The target is an ACT domain-containing protein from Nocardioidaceae.

Target sequence: MKLARYPETLAVVKLPPGAEVPAWAESSSIFSVTATATETSVVCAARSVPKKSVHQRPFTAFEVEGPLNFSLTGVLAQLLAPLAEAEISVFTLSTFDTDWILVPGDAADRAEEEWRRSGHTVEPATTTGADKK

Starting nanobody binder, numbered sequentially along its chain: QVQLVESGGGLAKPGGSLRLSCVATGTLTNIIVMGWYRQAPGKDRELVAEIRSNGITGYADSVKGRFTISRDDAKNAVYLQMSDLKSEDTAVYYCNIIDALTPGPIQYLKAYWGQGTRVTVSS

In silico complex, binder last:
Amino acid sequence: MKLARYPETLAVVKLPPGAEVPAWAESSSIFSVTATATETSVVCAARSVPKKSVHQRPFTAFEVEGPLNFSLTGVLAQLLAPLAEAEISVFTLSTFDTDWILVPGDAADRAEEEWRRSGHTVEPATTTGADKK
Amino acid sequence: QVQLVESGGGLAKPGGSLRLSCVATGTLTNIIVMGWYRQAPGKDRELVAEIRSNGITGYADSVKGRFTISRDDAKNAVYLQMSDLKSEDTAVYYCNIIDALTPGPIQYLKAYWGQGTRVTVSS
């Protein structure tokens, strides 16, 4: 598998059930809102999240390079098994085209190493701002 | 402790069928994905099929249309129905379960592996 590492730092924010998406919630890599009967959960750029909000940060995002389409074999299992063995925590998201894997910021380099050891490739994402020094 | 108990392997002729079963003992918290891998002698282990908690399935191209993965949540079991078996399906088949031990955005994962069940397809 080939993964793209995004430089943007992400947060996961808990909002009340039925909450509207806050104006400050934004992302240049992945933006996600999950509404349930008991909460609204937001994945967004950490830089804009108010300190007083209920949230967890920092996370680094990895995108499985795709599109993978539905029914692609083993994408999630093959990527999660090595992280589980290395005791690296994850937050996973599936989109129409591919999967995203978020890990704690302090575990991102270890996650890359484990994936490379398992025969995957990890490269920097090619989005705007990803190549800036 | 969670342990995976595999069964259903054995000898089959080309064109035959086998059904592999994997039953987890112990307590699982929140299963992310269940799957079957196989490893032929001298080859790398490869994923054969996976089934996610939302029911989405995935298959290796070499087994699409011949193999079907299914699950029984009441028994914490995963099955692989293998049909139209070919000599290249000869391998040791391993069950895998990836379980999330904690809720919320930080999830500690645990990977469980079976000991393997041998499938041999020969004339």

All structures and binding outcomes here are computed; none was measured.

## Mutant 1

Q: Binder Val33, in CDR1, rests against target Ala77. How does p.Val33Tyr compare with the reference (the best design so far, initially the starting nanobody)?

A: The mutant is predicted to bind far more weakly. No reliable binding pose emerges, perhaps because the ring cannot fit against the target helix.

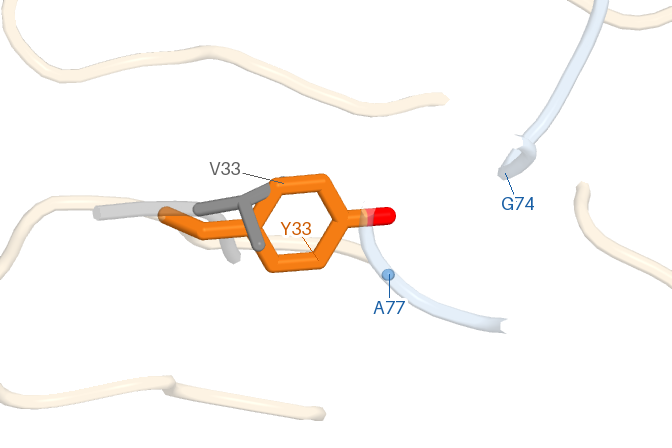
Binder p.Val33Tyr is shown with the old side chain gray, the new one orange, and target Gly74 and Ala77 blue. Dashes in these pictures mark polar contacts in a single prediction; some don't hold up in repeat predictions, and the text doesn't count them.

## Mutant 2

Q: In CDR3, binder Ile106 contacts target Phe59 and Ser89. What does p.Ile106Leu do?

A: Predicted affinity increases, and this mutant becomes the reference. Leucine keeps both contacts and adds target Pro104, probably because branching farther from the backbone extends its reach.

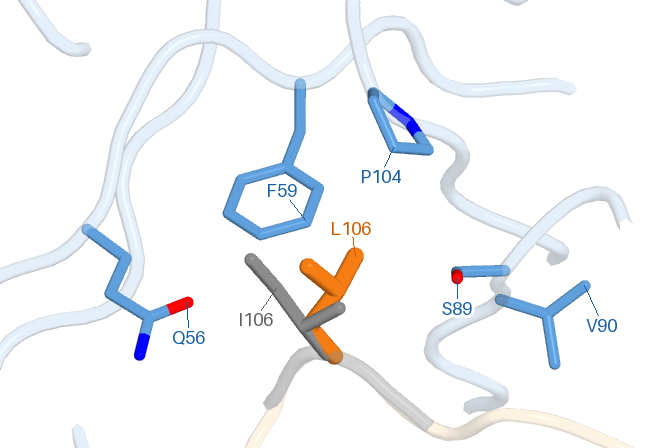
Binder p.Ile106Leu appears with target Phe59, Ser89 and Pro104.

## Mutant 3

Q: Binder Ile98, in CDR3, lies against target helix residues Ala77, Leu80 and Ala81. What follows from p.Ile98Thr?

A: Predicted affinity decreases sharply, and the binder's placement becomes uncertain. Smaller, polar threonine likely covers this hydrophobic patch poorly.

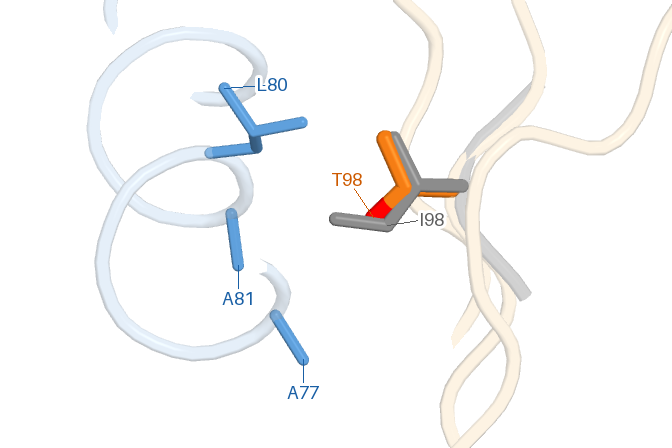
Binder p.Ile98Thr appears with target Ala77, Leu80 and Ala81.

## Mutant 4

Q: Binder Glu50, in CDR2, touches target Gly74 and hydrogen-bonds to the target backbone at Leu76 and Ala77. How does p.Glu50Ile fare?

A: It is predicted to be very harmful. No dependable complex is modelled, plausibly because isoleucine leaves those backbone groups without a polar partner.

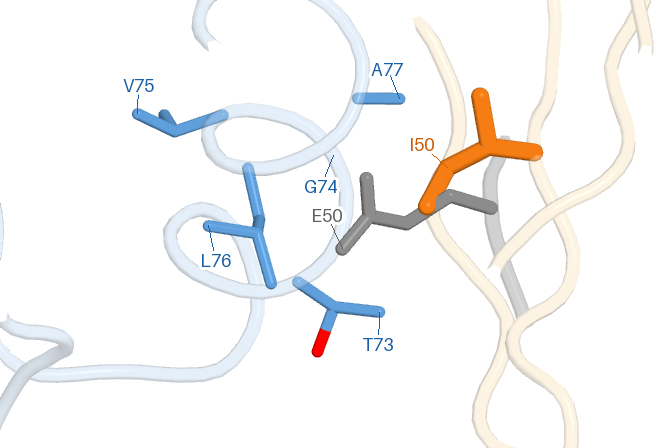
Binder p.Glu50Ile appears with target Gly74, Leu76 and Ala77.

## Mutant 5

Q: Binder Tyr59, in CDR2, grazes target Leu72 and Thr73. What is the effect of p.Tyr59Arg?

A: Predicted affinity is essentially unchanged, so the reference stays. Arginine only skims target Thr73 and Gly74, suggesting a peripheral position. Elsewhere, binder Trp113 gains a hydrogen bond to target Glu85, without evident benefit.

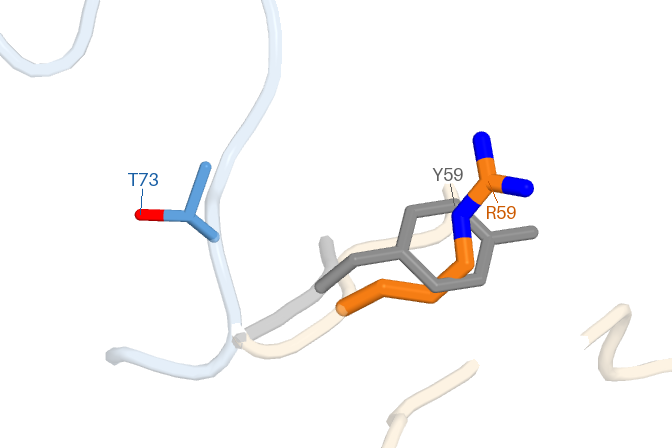
Binder p.Tyr59Arg appears with target Thr73.

## Mutant 6

Q: In CDR1, binder Ile32 lightly brushes target Leu76 and Leu80. What happens with p.Ile32Phe?

A: Much weaker binding is predicted, with no convincing pose. Even a residue making little contact may lack room for a rigid aromatic ring.

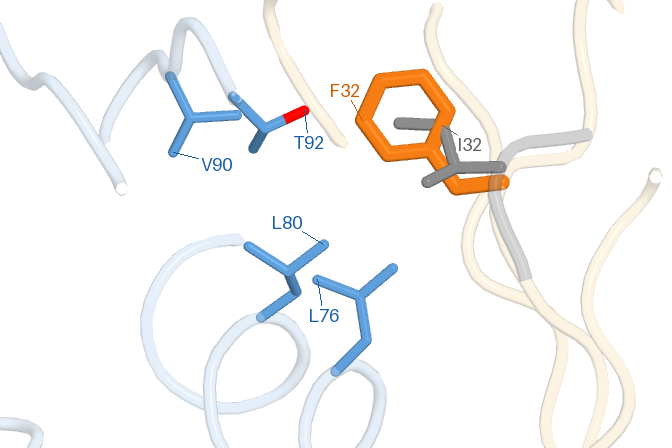
Binder p.Ile32Phe appears with target Leu76 and Leu80.

## Mutant 7

Q: Binder Tyr108, in CDR3, leans on target Ser89. How does p.Tyr108Lys compare?

A: This mutant is predicted to bind more tightly and becomes the reference. Lysine hardly reaches target Ser89, so the contacts do not explain the gain.

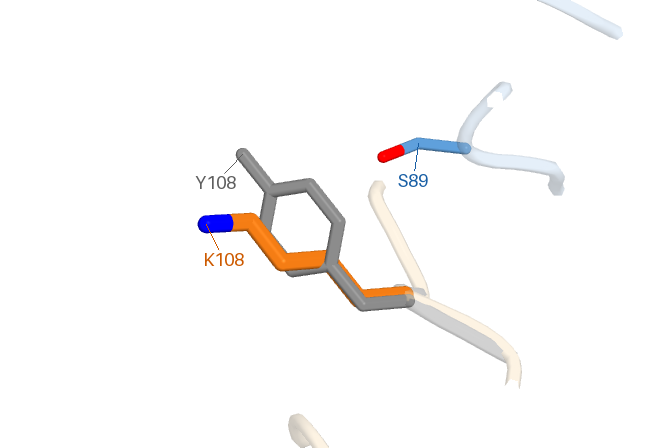
Binder p.Tyr108Lys appears with target Ser89.

## Mutant 8

Q: Binder Leu109, in CDR3, nestles among target Leu80, Ala84 and Val90. What does p.Leu109Phe do?

A: Predicted affinity decreases greatly, and no reliable pose remains. Phenylalanine is also hydrophobic, but is probably too broad for this space between helix and loop.

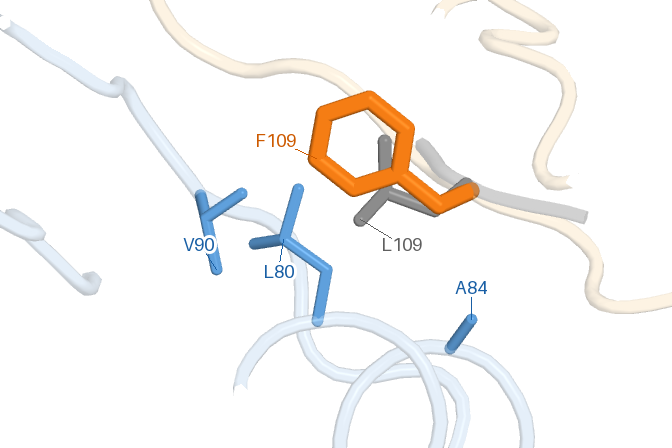
Binder p.Leu109Phe appears with target Leu80, Ala84 and Val90.

## Mutant 9

Q: Binder Val33 sits against target Ala77. What comes of p.Val33Asp?

A: The mutation is predicted to be strongly harmful. Aspartate still touches target Ala77, as does binder Ile98, but burying a charge against a methyl group is likely costly.

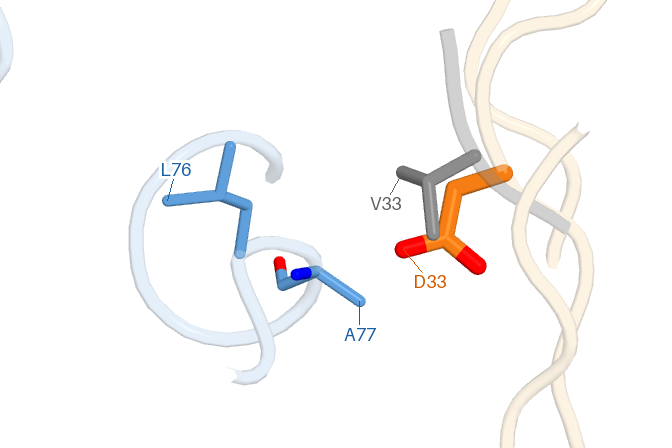
Binder p.Val33Asp appears with target Leu76 and Ala77.

## Mutant 10

Q: Binder Gln107, in CDR3, shares a backbone-to-backbone hydrogen bond with target Val90. How does p.Gln107Thr fare?

A: The mutant is predicted to bind more weakly. That bond survives, and binder Leu106 gains a backbone hydrogen bond to target Ser89, so the contacts leave the decline unexplained.

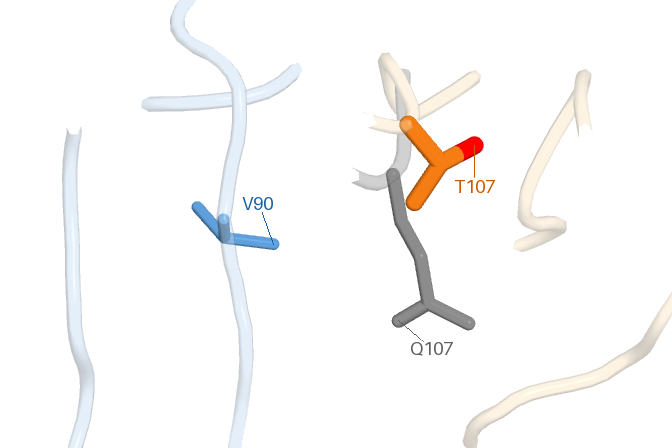
Binder p.Gln107Thr appears with target Val90.

## Mutant 11

Q: Binder Glu50 lies against target Leu76 and Ala77 and hydrogen-bonds to their backbone. What follows from p.Glu50Leu?

A: A large decrease in affinity is predicted, without a trustworthy pose. As with isoleucine, a hydrocarbon side chain seems ill suited to facing polar backbone.

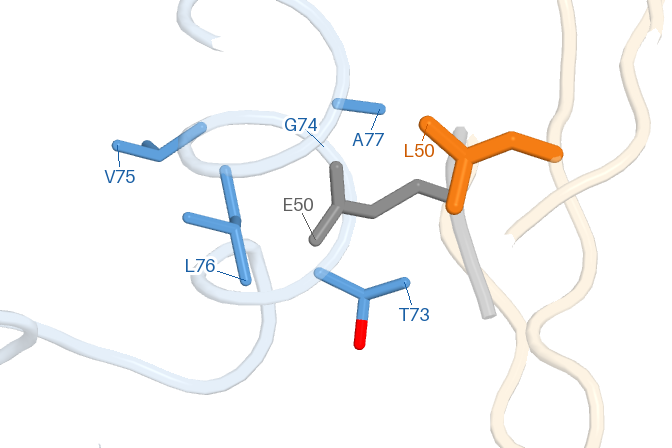
Binder p.Glu50Leu appears with target Leu76 and Ala77.

## Mutant 12

Q: Binder Arg52, in CDR2, contacts target Leu76 and forms a salt bridge with target Asp99. What does p.Arg52Glu do?

A: Predicted affinity decreases. Glutamate still meets target Leu76 but puts a negative charge near target Asp99, presumably turning attraction into repulsion.

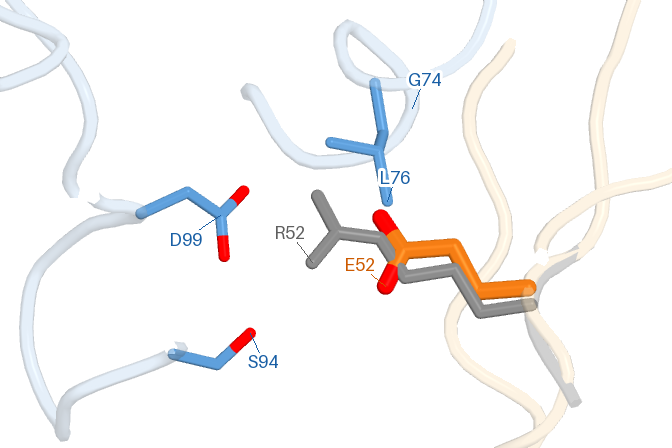
Binder p.Arg52Glu appears with target Leu76 and Asp99.

## Mutant 13

Q: In CDR3, binder Gly104 makes only glancing contact with target Phe91. What happens with p.Gly104Ser?

A: It is predicted to be helpful and joins the reference. Serine settles against target Phe91, and binder Ile98 regains its intermittent contact with target Ala77. The added side chain may supply contact surface while stiffening the loop.

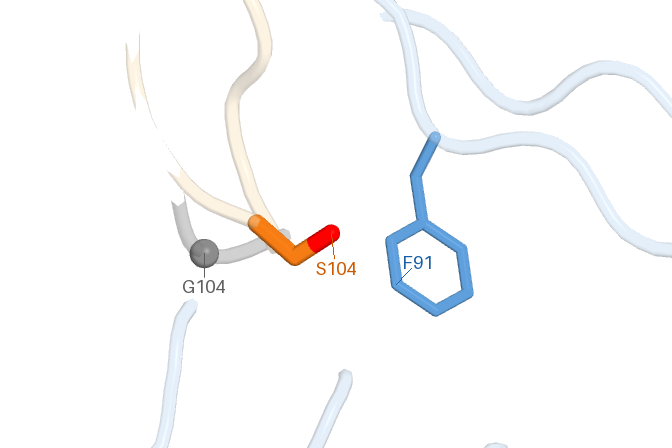
Binder p.Gly104Ser appears with target Phe91.

## Mutant 14

Q: Binder Ile32 just reaches target Leu76 and Leu80. How does p.Ile32Leu compare?

A: It is predicted to be harmless, but brings no gain and is not kept. Leucine grazes only target Leu80. Being the size of isoleucine, it probably fits where phenylalanine does not.

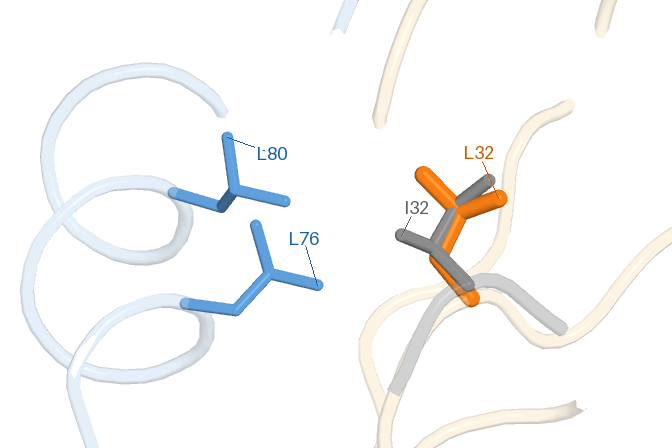
Binder p.Ile32Leu appears with target Leu76 and Leu80.

## Mutant 15

Q: Binder Arg52 meets the target through packing at Leu76, a hydrogen bond to Ser94 and a salt bridge to Asp99. What comes of p.Arg52Ile?

A: The mutant is predicted to bind far more weakly. Isoleucine makes no lasting target contact, apparently lacking both the reach and the polar tip needed here.

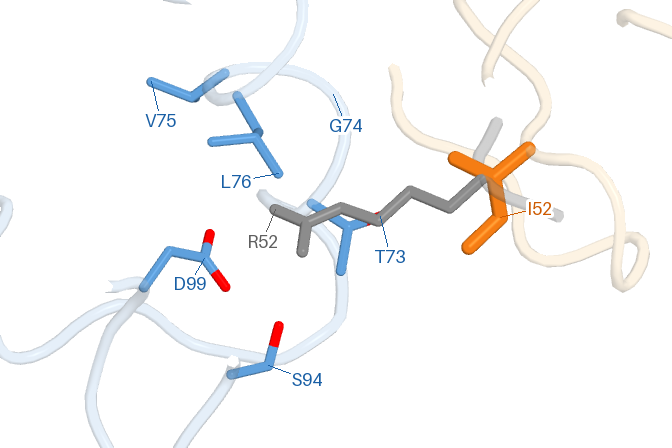
Binder p.Arg52Ile appears with target Leu76, Ser94 and Asp99.

## Mutant 16

Q: Binder Leu106 touches target Phe59, Ser89 and Pro104. What is the effect of p.Leu106Lys?

A: Predicted affinity holds about level, and the reference keeps leucine. Lysine loses target Ser89 but retains target Phe59 and Pro104, so its hydrocarbon stem may substitute for leucine.

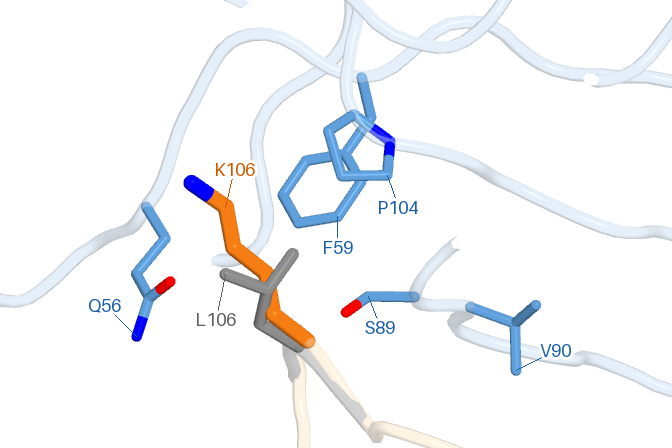
Binder p.Leu106Lys appears with target Phe59, Ser89 and Pro104.

## Mutant 17

Q: Binder Arg52 engages target Leu76, Ser94 and Asp99. How does p.Arg52Lys fare?

A: It is predicted to be harmful. Lysine preserves the packing and salt bridge, and binder Tyr37 gains contact with target Gln78, but the hydrogen bond to target Ser94 disappears. Arginine's branched tip probably serves both polar partners in a way charge alone cannot.

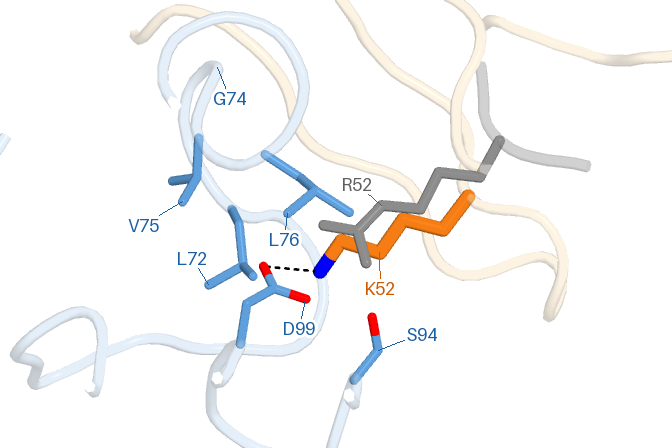
Binder p.Arg52Lys appears with target Leu76, Ser94 and Asp99.

## Mutant 18

Q: Binder Glu50 lies along target Gly74 through Ala77, hydrogen-bonding to the target backbone at Val75, Leu76 and Ala77. What does p.Glu50Asp do?

A: Predicted affinity is about the same, and the reference stands. Aspartate touches target Gly74 and Ala77 without those hydrogen bonds. An acidic group near the start of the helix may therefore matter more than the exact bonds.

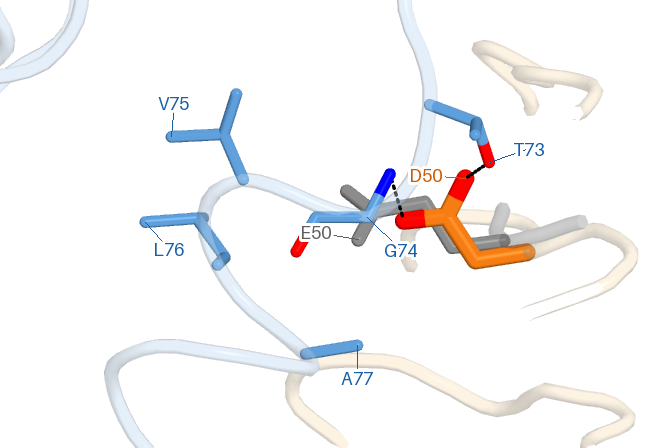
Binder p.Glu50Asp appears with target Gly74, Val75, Leu76 and Ala77.

## What the predictions favor

The best design carries p.Gly104Ser, p.Ile106Leu and p.Tyr108Lys, all in CDR3. It has a confidently modelled interface and is predicted to bind far more tightly than the starting nanobody.

Final sequence: QVQLVESGGGLAKPGGSLRLSCVATGTLTNIIVMGWYRQAPGKDRELVAEIRSNGITGYADSVKGRFTISRDDAKNAVYLQMSDLKSEDTAVYYCNIIDALTPSPLQKLKAYWGQGTRVTVSS

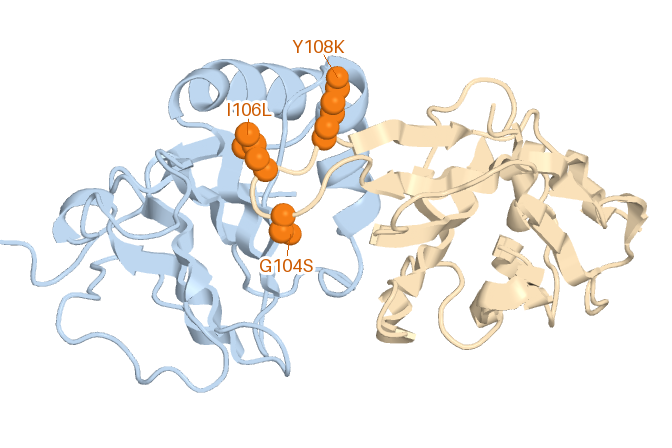
The final complex shows the target in pale blue, the binder in pale orange and the mutated side chains as orange spheres.

Along the target helix from Ala77 to Ala84, the predictions favor aliphatic binder residues: Val33, Ile98 and Leu109, with isoleucine or leucine at position 32. In CDR2, they favor an acidic residue at 50, facing the start of that helix, and arginine at 52 to reach target Ser94 and Asp99.

In CDR3, they favor serine at 104 against target Phe91, and leucine or lysine at 106 against target Phe59 and Pro104. Glutamine is preferred to threonine at binder position 107, whose backbone pairs with target Val90, and lysine to tyrosine at binder position 108. Binder Pro105, never mutated, contacts target Val12, Gln56, Phe59 and Phe91.

On the binder, the predictions argue against aromatic rings at 32, 33 and 109, aspartate at 33, threonine at 98, hydrophobic residues at 50, and replacing Arg52, even with lysine.